Q: The target is a DUF115 domain-containing protein from unclassified Candidatus Poseidoniales, and the binder is a 63-residue minibinder. What chemical problem does this site pose?
Target sequence: MAGLIRRMVLRPTEVAILGAAVEADEVLRVLERPALLVAADGSAGVLSTLPDSTAERAWSRLACIVSDGDGGQGTIEAVKRGIPVFLHAHGDNFAEWASLLEIAAGSATPSPLVLTHQTPTTIPGMHNPGGFTDGDRAACVVRSMGVPNEAITMLGTRIDVVGRWSGVTDPDTKMQKLQWMDRVLRTLEINY
Starting binder sequence: SEFIKKLFPAFAFFISNGGEEELDEFIENFLKNLSGESEEDKKIAKKFLKALKKYLKKYWKNQ

Backbone model:
Amino acid sequence: MAGLIRRMVLRPTEVAILGAAVEADEVLRVLERPALLVAADGSAGVLSTLPDSTAERAWSRLACIVSDGDGGQGTIEAVKRGIPVFLHAHGDNFAEWASLLEIAAGSATPSPLVLTHQTPTTIPGMHNPGGFTDGDRAACVVRSMGVPNEAITMLGTRIDVVGRWSGVTDPDTKMQKLQWMDRVLRTLEINY
Amino acid sequence: SEFIKKLFPAFAFFISNGGEEELDEFIENFLKNLSGESEEDKKIAKKFLKALKKYLKKYWKNQ
């Protein structure tokens, strides 16, 4: 946590949050600026679609991921690289958590894990930064580190489609959650 | 199941209050409390606790 906050505060830096609908060309344009990346859901997968040298630059700028554990190969690669994970607890996602824990344990530098929840009660050892989906939760996480709205750029965050990098879910349920994401982002006064 | 939903708070509580020395005791106590649970819930819990133990031992070794 402290190291992640220092990285975001010590640079006069844009933080680009990669949403589930992010495209490779959006990332390429952001890489022309000294931006840090934060990946929501499985959106880190877009980095593997970049040319190899560009992909490595993008990975070096990925400060953390915000996921419930079902983000696919992008999330797996991030954990193999030791990238911090804001790991969200909901329903019965223990199988996904167990899989990520095994991958992290196999890495030379295991990812730090920050546990999050969205219940109304305080749970010791877990954080509730706000948010209904990984995308708006990522915005809440970045804000909680002291990054102002004007430094946050939302990439590939859409309420009209289920993005390519979404986890496995029912599309109708995801579309409903995206409506709640819109409400959270509007409340935070974050343009997307 | 209701038992599975209790694993997240117990894990979070252990992380905030426990350490390397308490890990084996925590896991043993949780496993003893599985005797009344369904076979599916026992399987999920054992898989999760095995992965947690492996992760935490690796993580603390790197601190």

A: The site is mostly greasy, with polar edges. A target helix presents Phe94, Trp97, Ala98 and Leu101, with Leu113 and Leu115 on nearby strands. Around them lie loops with prolines and exposed backbone, plus two acids, Asp92 and Glu102. A binder has to cover the greasy patch while satisfying the polar rim. The starting design does this with its first and third helices. Both the structures and the outcomes discussed here are computed, not measured, so whether any of these designs really binds is unknown.

Q: Trial 1 is F11L, in the binder's first helix. What does the smaller side chain do?

A: It comes out level with the starting design in the prediction, so Phe11 stays. Phe11 lies against the target's Trp97 and Leu115; Leu11 only grazes them. Elsewhere, the binder's Tyr55 gains an H-bond to the backbone of the target's Leu113. Leucine is still greasy, which may be why the loss of contact costs so little.

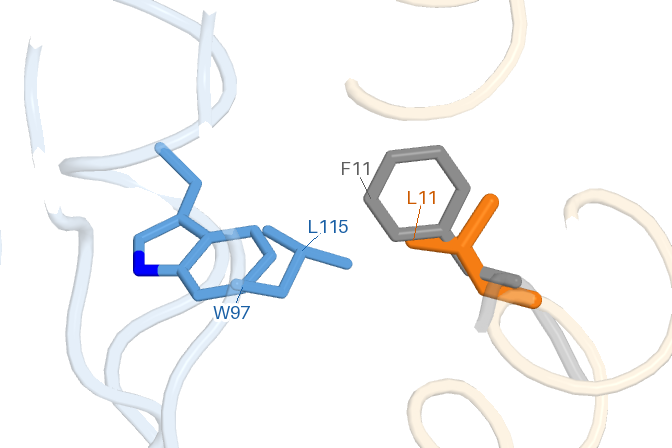
F11L, with the old side chain in gray, the new one in orange and the target's Trp97 and Leu115 in blue. In every panel, a dashed line is a polar contact in that particular model; the text follows the consensus of the predictions, so the two can differ.

Q: Trial 2 makes two mutations in the first helix, F8D and F11H. How does the pair fare?

A: It is far less likely to bind, by the model, and the working design is unchanged. Phe8 sits against the target's Ala89, Phe94 and Trp97, and Phe11 against Trp97 and Leu115. With Asp8 and His11, the model finds no placement it trusts for either residue. A likely reason is that a charge and a polar ring suit this greasy surface poorly, but the trial cannot say which mutation does more harm.

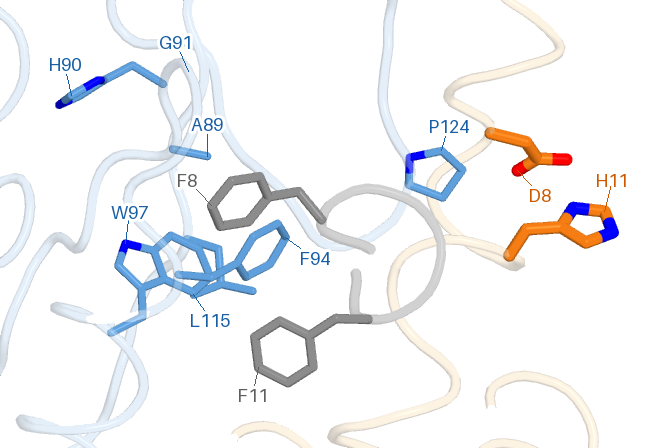
F8D and F11H, laid onto the earlier design's pose, near the target's Ala89, Phe94, Trp97 and Leu115.

Q: Trial 3 is F8M, which swaps the aromatic ring at position 8 for a flexible, greasy chain. What changes?

A: Very little: the prediction puts it on a par with the working design, which keeps Phe8. Met8 still touches the target's Ala89 and Phe94, but trades Trp97 for Met126. Both side chains are large and nonpolar, which probably explains the near tie.

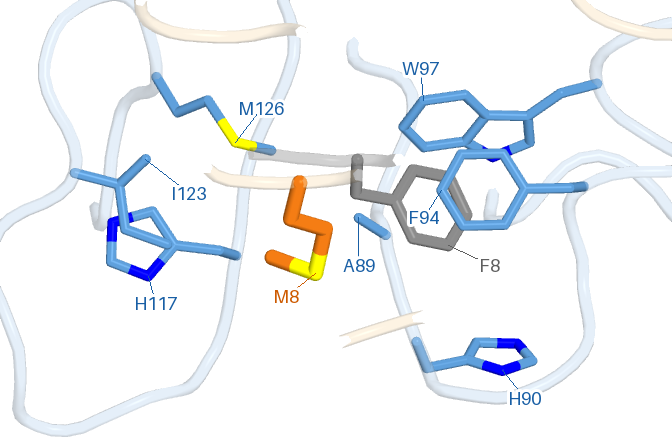
F8M beside the target's Ala89, Phe94, Trp97 and Met126.

Q: Trial 4 pairs L7V in the first helix with Y59E in the third. What does the model say?

A: The double mutant is less likely to bind, by the model, and neither mutation is kept. Leu7 normally rests on the target's Phe94, and Tyr59 on Pro110. Neither Val7 nor Glu59 is placed with confidence. Putting a charge where an aromatic ring met proline may be part of the problem, but the two effects are not separated.

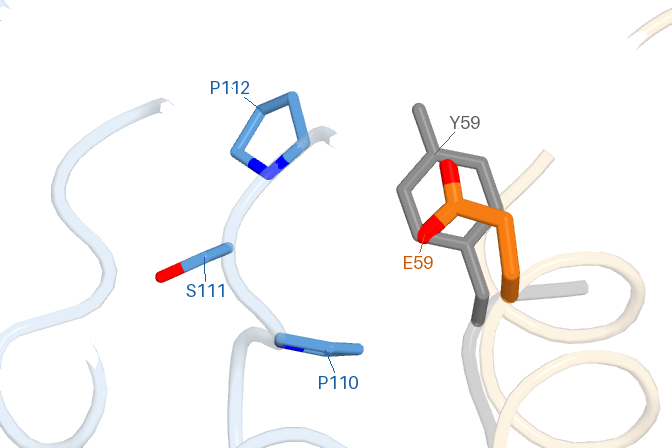
Y59E near the target's Pro110, Ser111 and Pro112.

Q: Trial 5 is F8W with A12F, two larger aromatic side chains in the first helix. Does the added bulk help?

A: There is no real difference from the working design in the prediction, and neither mutation is carried forward. Trp8 keeps Phe8's contacts with the target's Ala89, Phe94 and Trp97 and adds an H-bond to the backbone of Gly91. Ala12 had touched Met126; Phe12 loses that and only brushes His117. The gain and the loss may offset each other, though the pair does not prove it.

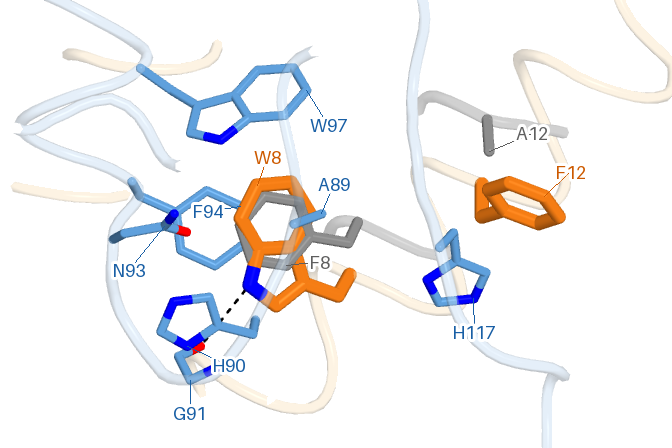
F8W and A12F near the target's Ala89, Gly91, Phe94, Trp97 and His117.

Q: Trial 6 is A51I, a bulkier greasy residue in the third helix. How does it compare?

A: It ties with the working design, and Ala51 stays. Ile51 touches the same target residues as Ala51 did: Ala98, Leu101 and Glu102. Around it, the binder's Phe11 gains Leu101 and Leu113 and Ala12 gains Gly125, while Lys47 loses Ala98. The extra size seems to buy no new partner at position 51 itself.

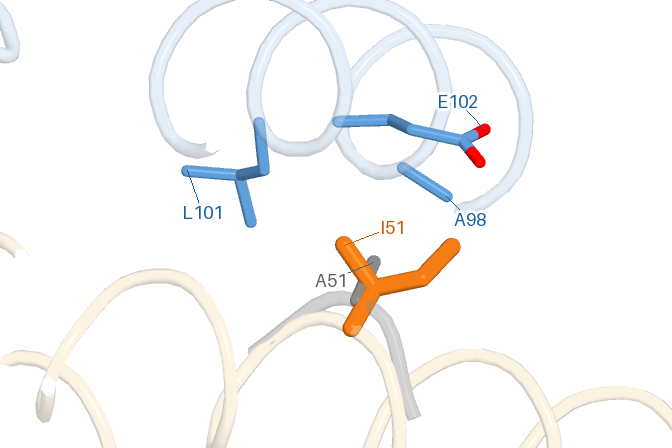
A51I against the target's Ala98, Leu101 and Glu102.

Q: Trial 7 is I4R, near the start of the first helix. What happens when a greasy residue there becomes a positively charged one?

A: It comes out ahead in the prediction, by a plain margin, and Arg4 joins the working design. Ile4 touched only the target's Phe94. Arg4 keeps that contact and adds a salt bridge with Asp92. Pairing opposite charges at the rim is a reasonable explanation, although other contacts shift too: the binder's Phe8 gains Met126, Pro9 gains Ile123 and Phe11 gains Leu101, while Asn62 loses its H-bond to the backbone of Ala108.

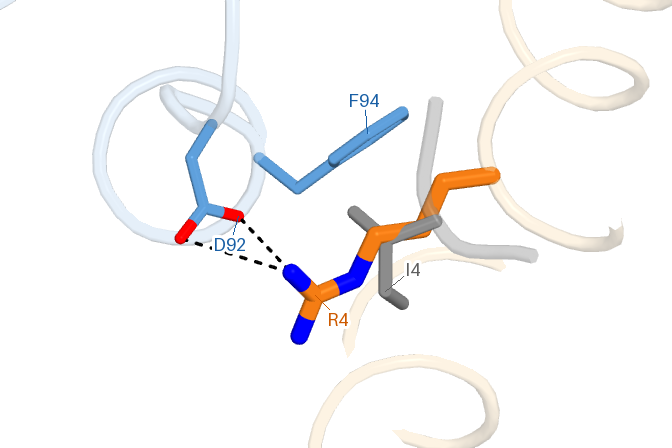
I4R with the target's Asp92 and Phe94.

Q: Trial 8 is F48K, in the middle of the third helix, tested with Arg4 in place. Does a second new positive charge work here?

A: It falls far behind in the prediction, and Phe48 stays. Phe48 lies across the target's Phe94, Trp97, Ala98 and Leu101, whereas Lys48 has no placement the model trusts. Unlike position 4, this spot faces an almost wholly greasy surface, so a charge there probably goes unpaired.

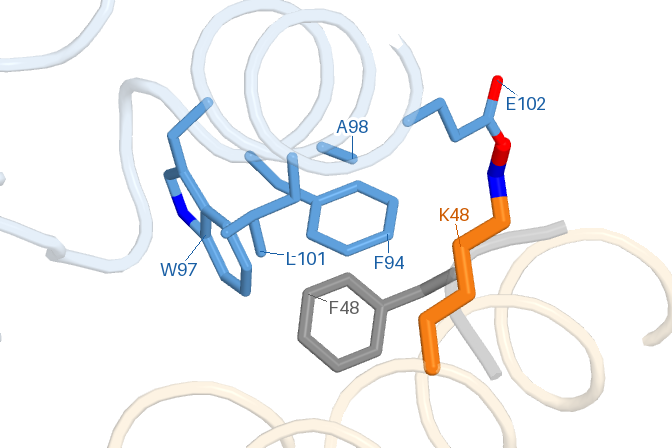
F48K over the target's Phe94, Trp97, Ala98, Leu101 and Glu102.

Q: Trial 9 returns to position 4 with R4S, a small polar residue in place of the arginine. Is the charge needed?

A: Not by this result: the mutant is about as likely to bind as the working design, by the model. Arg4 is retained. Ser4 gives up the salt bridge but forms H-bonds to the target's Asp92 and to the backbone of Gly91, and still touches Phe94. Those polar contacts may make up for the missing charge.

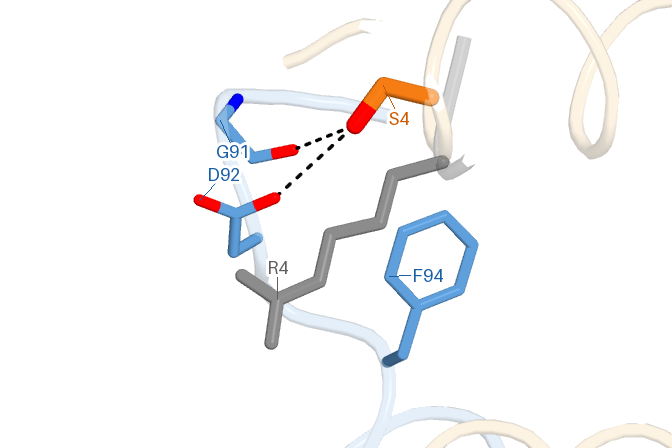
R4S with the target's Gly91, Asp92 and Phe94.

Q: Trial 10 changes two neighbors on the third helix, Y55L and K58F. What becomes of that end of the interface?

A: The prediction drops sharply, leaving the double mutant far less likely to bind, and both original residues stay. Tyr55 touches the target's Leu101, Ala104, Pro110 and Leu113 and H-bonds to the backbone of Ser111. Lys58 H-bonds to the backbone of Ala105 and Ser107 and touches Ala108 and Pro110. Leu55 and Phe58 are both placed without confidence. Neither can make a side-chain H-bond, so the exposed loop backbone may be left unsatisfied; which mutation matters more is unresolved.

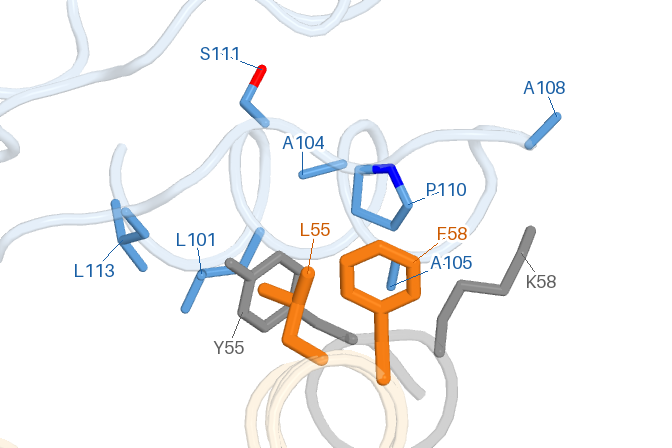
Y55L and K58F near the target's Leu101, Ala105, Pro110, Ser111 and Leu113.

Q: Trial 11 combines I15L in the first helix with Y59W in the third. Both are conservative swaps, so is there any effect?

A: A large one: the pair is far more likely to bind, by the model, and both mutations enter the working design. Yet Leu15 still touches the target's Leu115, as Ile15 did, and Trp59 still touches Pro112, as Tyr59 did. Nearby, the binder's Phe8 gains Asn93, Phe11 gains Leu113 and Ile44 gains Phe94, while Phe48 loses Ala98 and Leu101 and Tyr55 loses Pro110. These contacts do not account for so large a gain, and credit cannot be divided between the two.

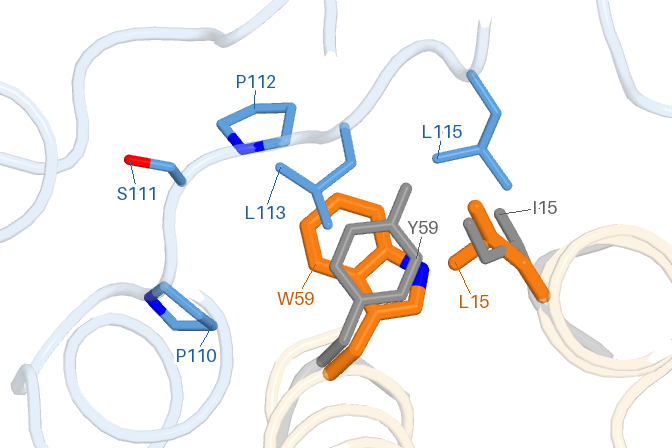
Y59W and I15L near the target's Pro110, Pro112, Leu113 and Leu115.

Q: Trial 12 is F8Y, which adds a hydroxyl to the ring at position 8. What does it bring?

A: No clear change in the prediction, so Phe8 remains. Tyr8 still covers the target's Ala89, Phe94, Trp97 and Met126, and adds H-bonds to Asn93 and to the backbone of Gly91. The ring's greasy contacts survive almost intact, and the new polar ones appear to add little.

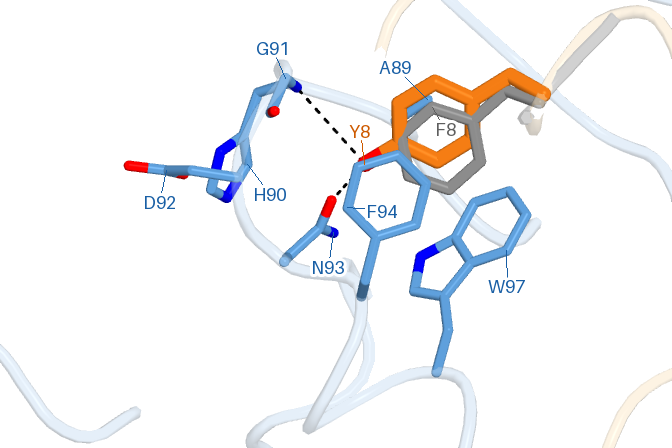
F8Y beside the target's Ala89, Gly91, Asn93, Phe94 and Trp97.

Q: Trial 13 tries R4S again, now with Leu15 and Trp59 present. Does position 4 behave as before?

A: No. This time the mutant is far less likely to bind, by the model, and Arg4 stays. Ser4 touches the target's Gly91 and Phe94 but has no contact with Asp92, to which the earlier Ser4 had an H-bond. Losing every polar link to that acid may contribute. The binder's Phe8 also loses Asn93 and Met126, and Pro9 loses Ile123, even as Ser16 gains Pro124 and an H-bond to the backbone of Gly125.

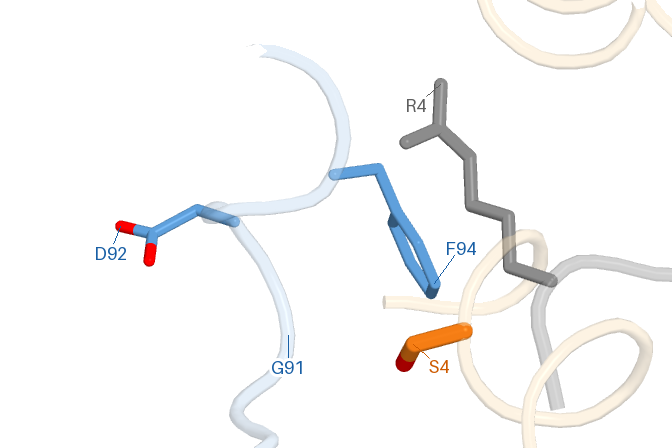
R4S in the later working design, with the target's Gly91, Asp92 and Phe94.

Q: Trial 14 is K58I, which changes Lys58 without touching Tyr55. What does the model make of it?

A: It holds even with the working design, which keeps Lys58. Ile58 loses the H-bond to the backbone of the target's Ser107 and the contact with Ala105, keeping only Pro110. In partial exchange, the binder's Tyr55 regains Pro110, and Asn62 swaps its contact with Pro110 for an H-bond to the backbone of Ala108. That replacement H-bond may soften the loss.

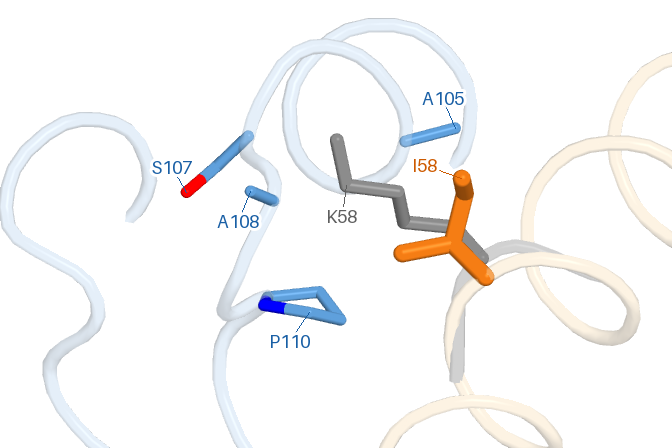
K58I near the target's Ala105, Ser107, Ala108 and Pro110.

Q: Trial 15 is L52A, a large trim in the third helix. What does removing that bulk do?

A: It comes out ahead in the prediction, by a plain margin, and Ala52 is carried forward. Both Leu52 and Ala52 only skim the target's Leu101, so direct contact does not explain the gain. Elsewhere, the binder's Tyr55 gains Pro110 and Lys58 gains Ala108, while Ala51 loses Leu101.

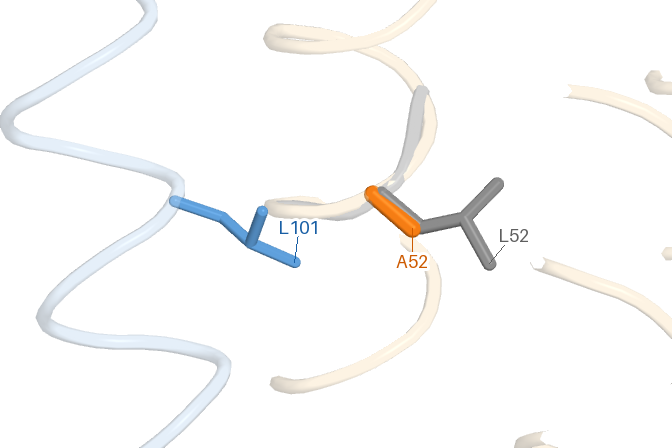
L52A near the target's Leu101.

Q: Which design is best overall, and how does it differ from the start?

A: It is the one from trial 15, carrying I4R, I15L, L52A and Y59W, and it is far more likely to bind than the starting design, by the model.
Final binder sequence: SEFRKKLFPAFAFFLSNGGEEELDEFIENFLKNLSGESEEDKKIAKKFLKAAKKYLKKWWKNQ

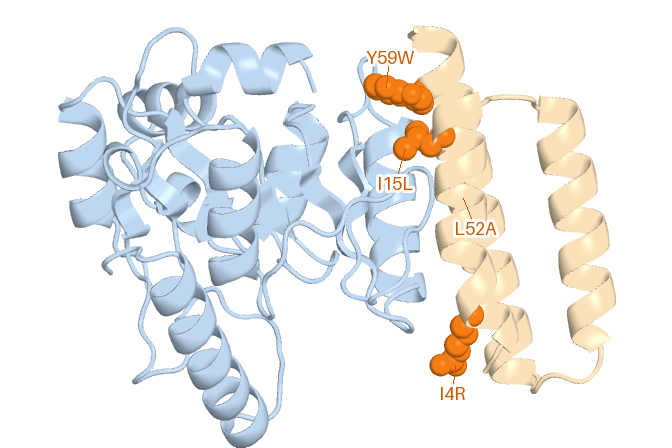
The whole final complex, with the target in pale blue, the binder in pale orange and the side chains that differ from the start as orange spheres.

Q: What, then, does this target want from a binder?

A: The predictions favor a greasy core with a polar rim. Binder positions 8, 11 and 48 cover the target's Phe94, Trp97 and neighboring greasy residues. Position 8 tolerates Phe, Met or Tyr, and Trp in a pair; position 11 accepts Phe or Leu. Lysine at 48 is strongly disfavored, as is the pair of Asp8 and His11.

At position 4, the predictions favor a side chain that can reach Asp92. Arginine is the safer choice, since serine holds level in one background and falls far behind in another. In the final model Arg4 is seen only against Phe94, so the salt bridge may not be constant.

On the third helix, Tyr55 bridges greasy residues and the Ser111 backbone, and is best kept. Lys58 can become Ile at little predicted cost, but changing it to Phe together with Y55L is heavily penalized. Near the target's prolines, position 59 appears to suit an aromatic residue better than an acid, though both of its mutations were tested in pairs. Small residues serve at 51 and 52: added bulk at 51 brings no gain, and trimming 52 helps for reasons the contacts leave open.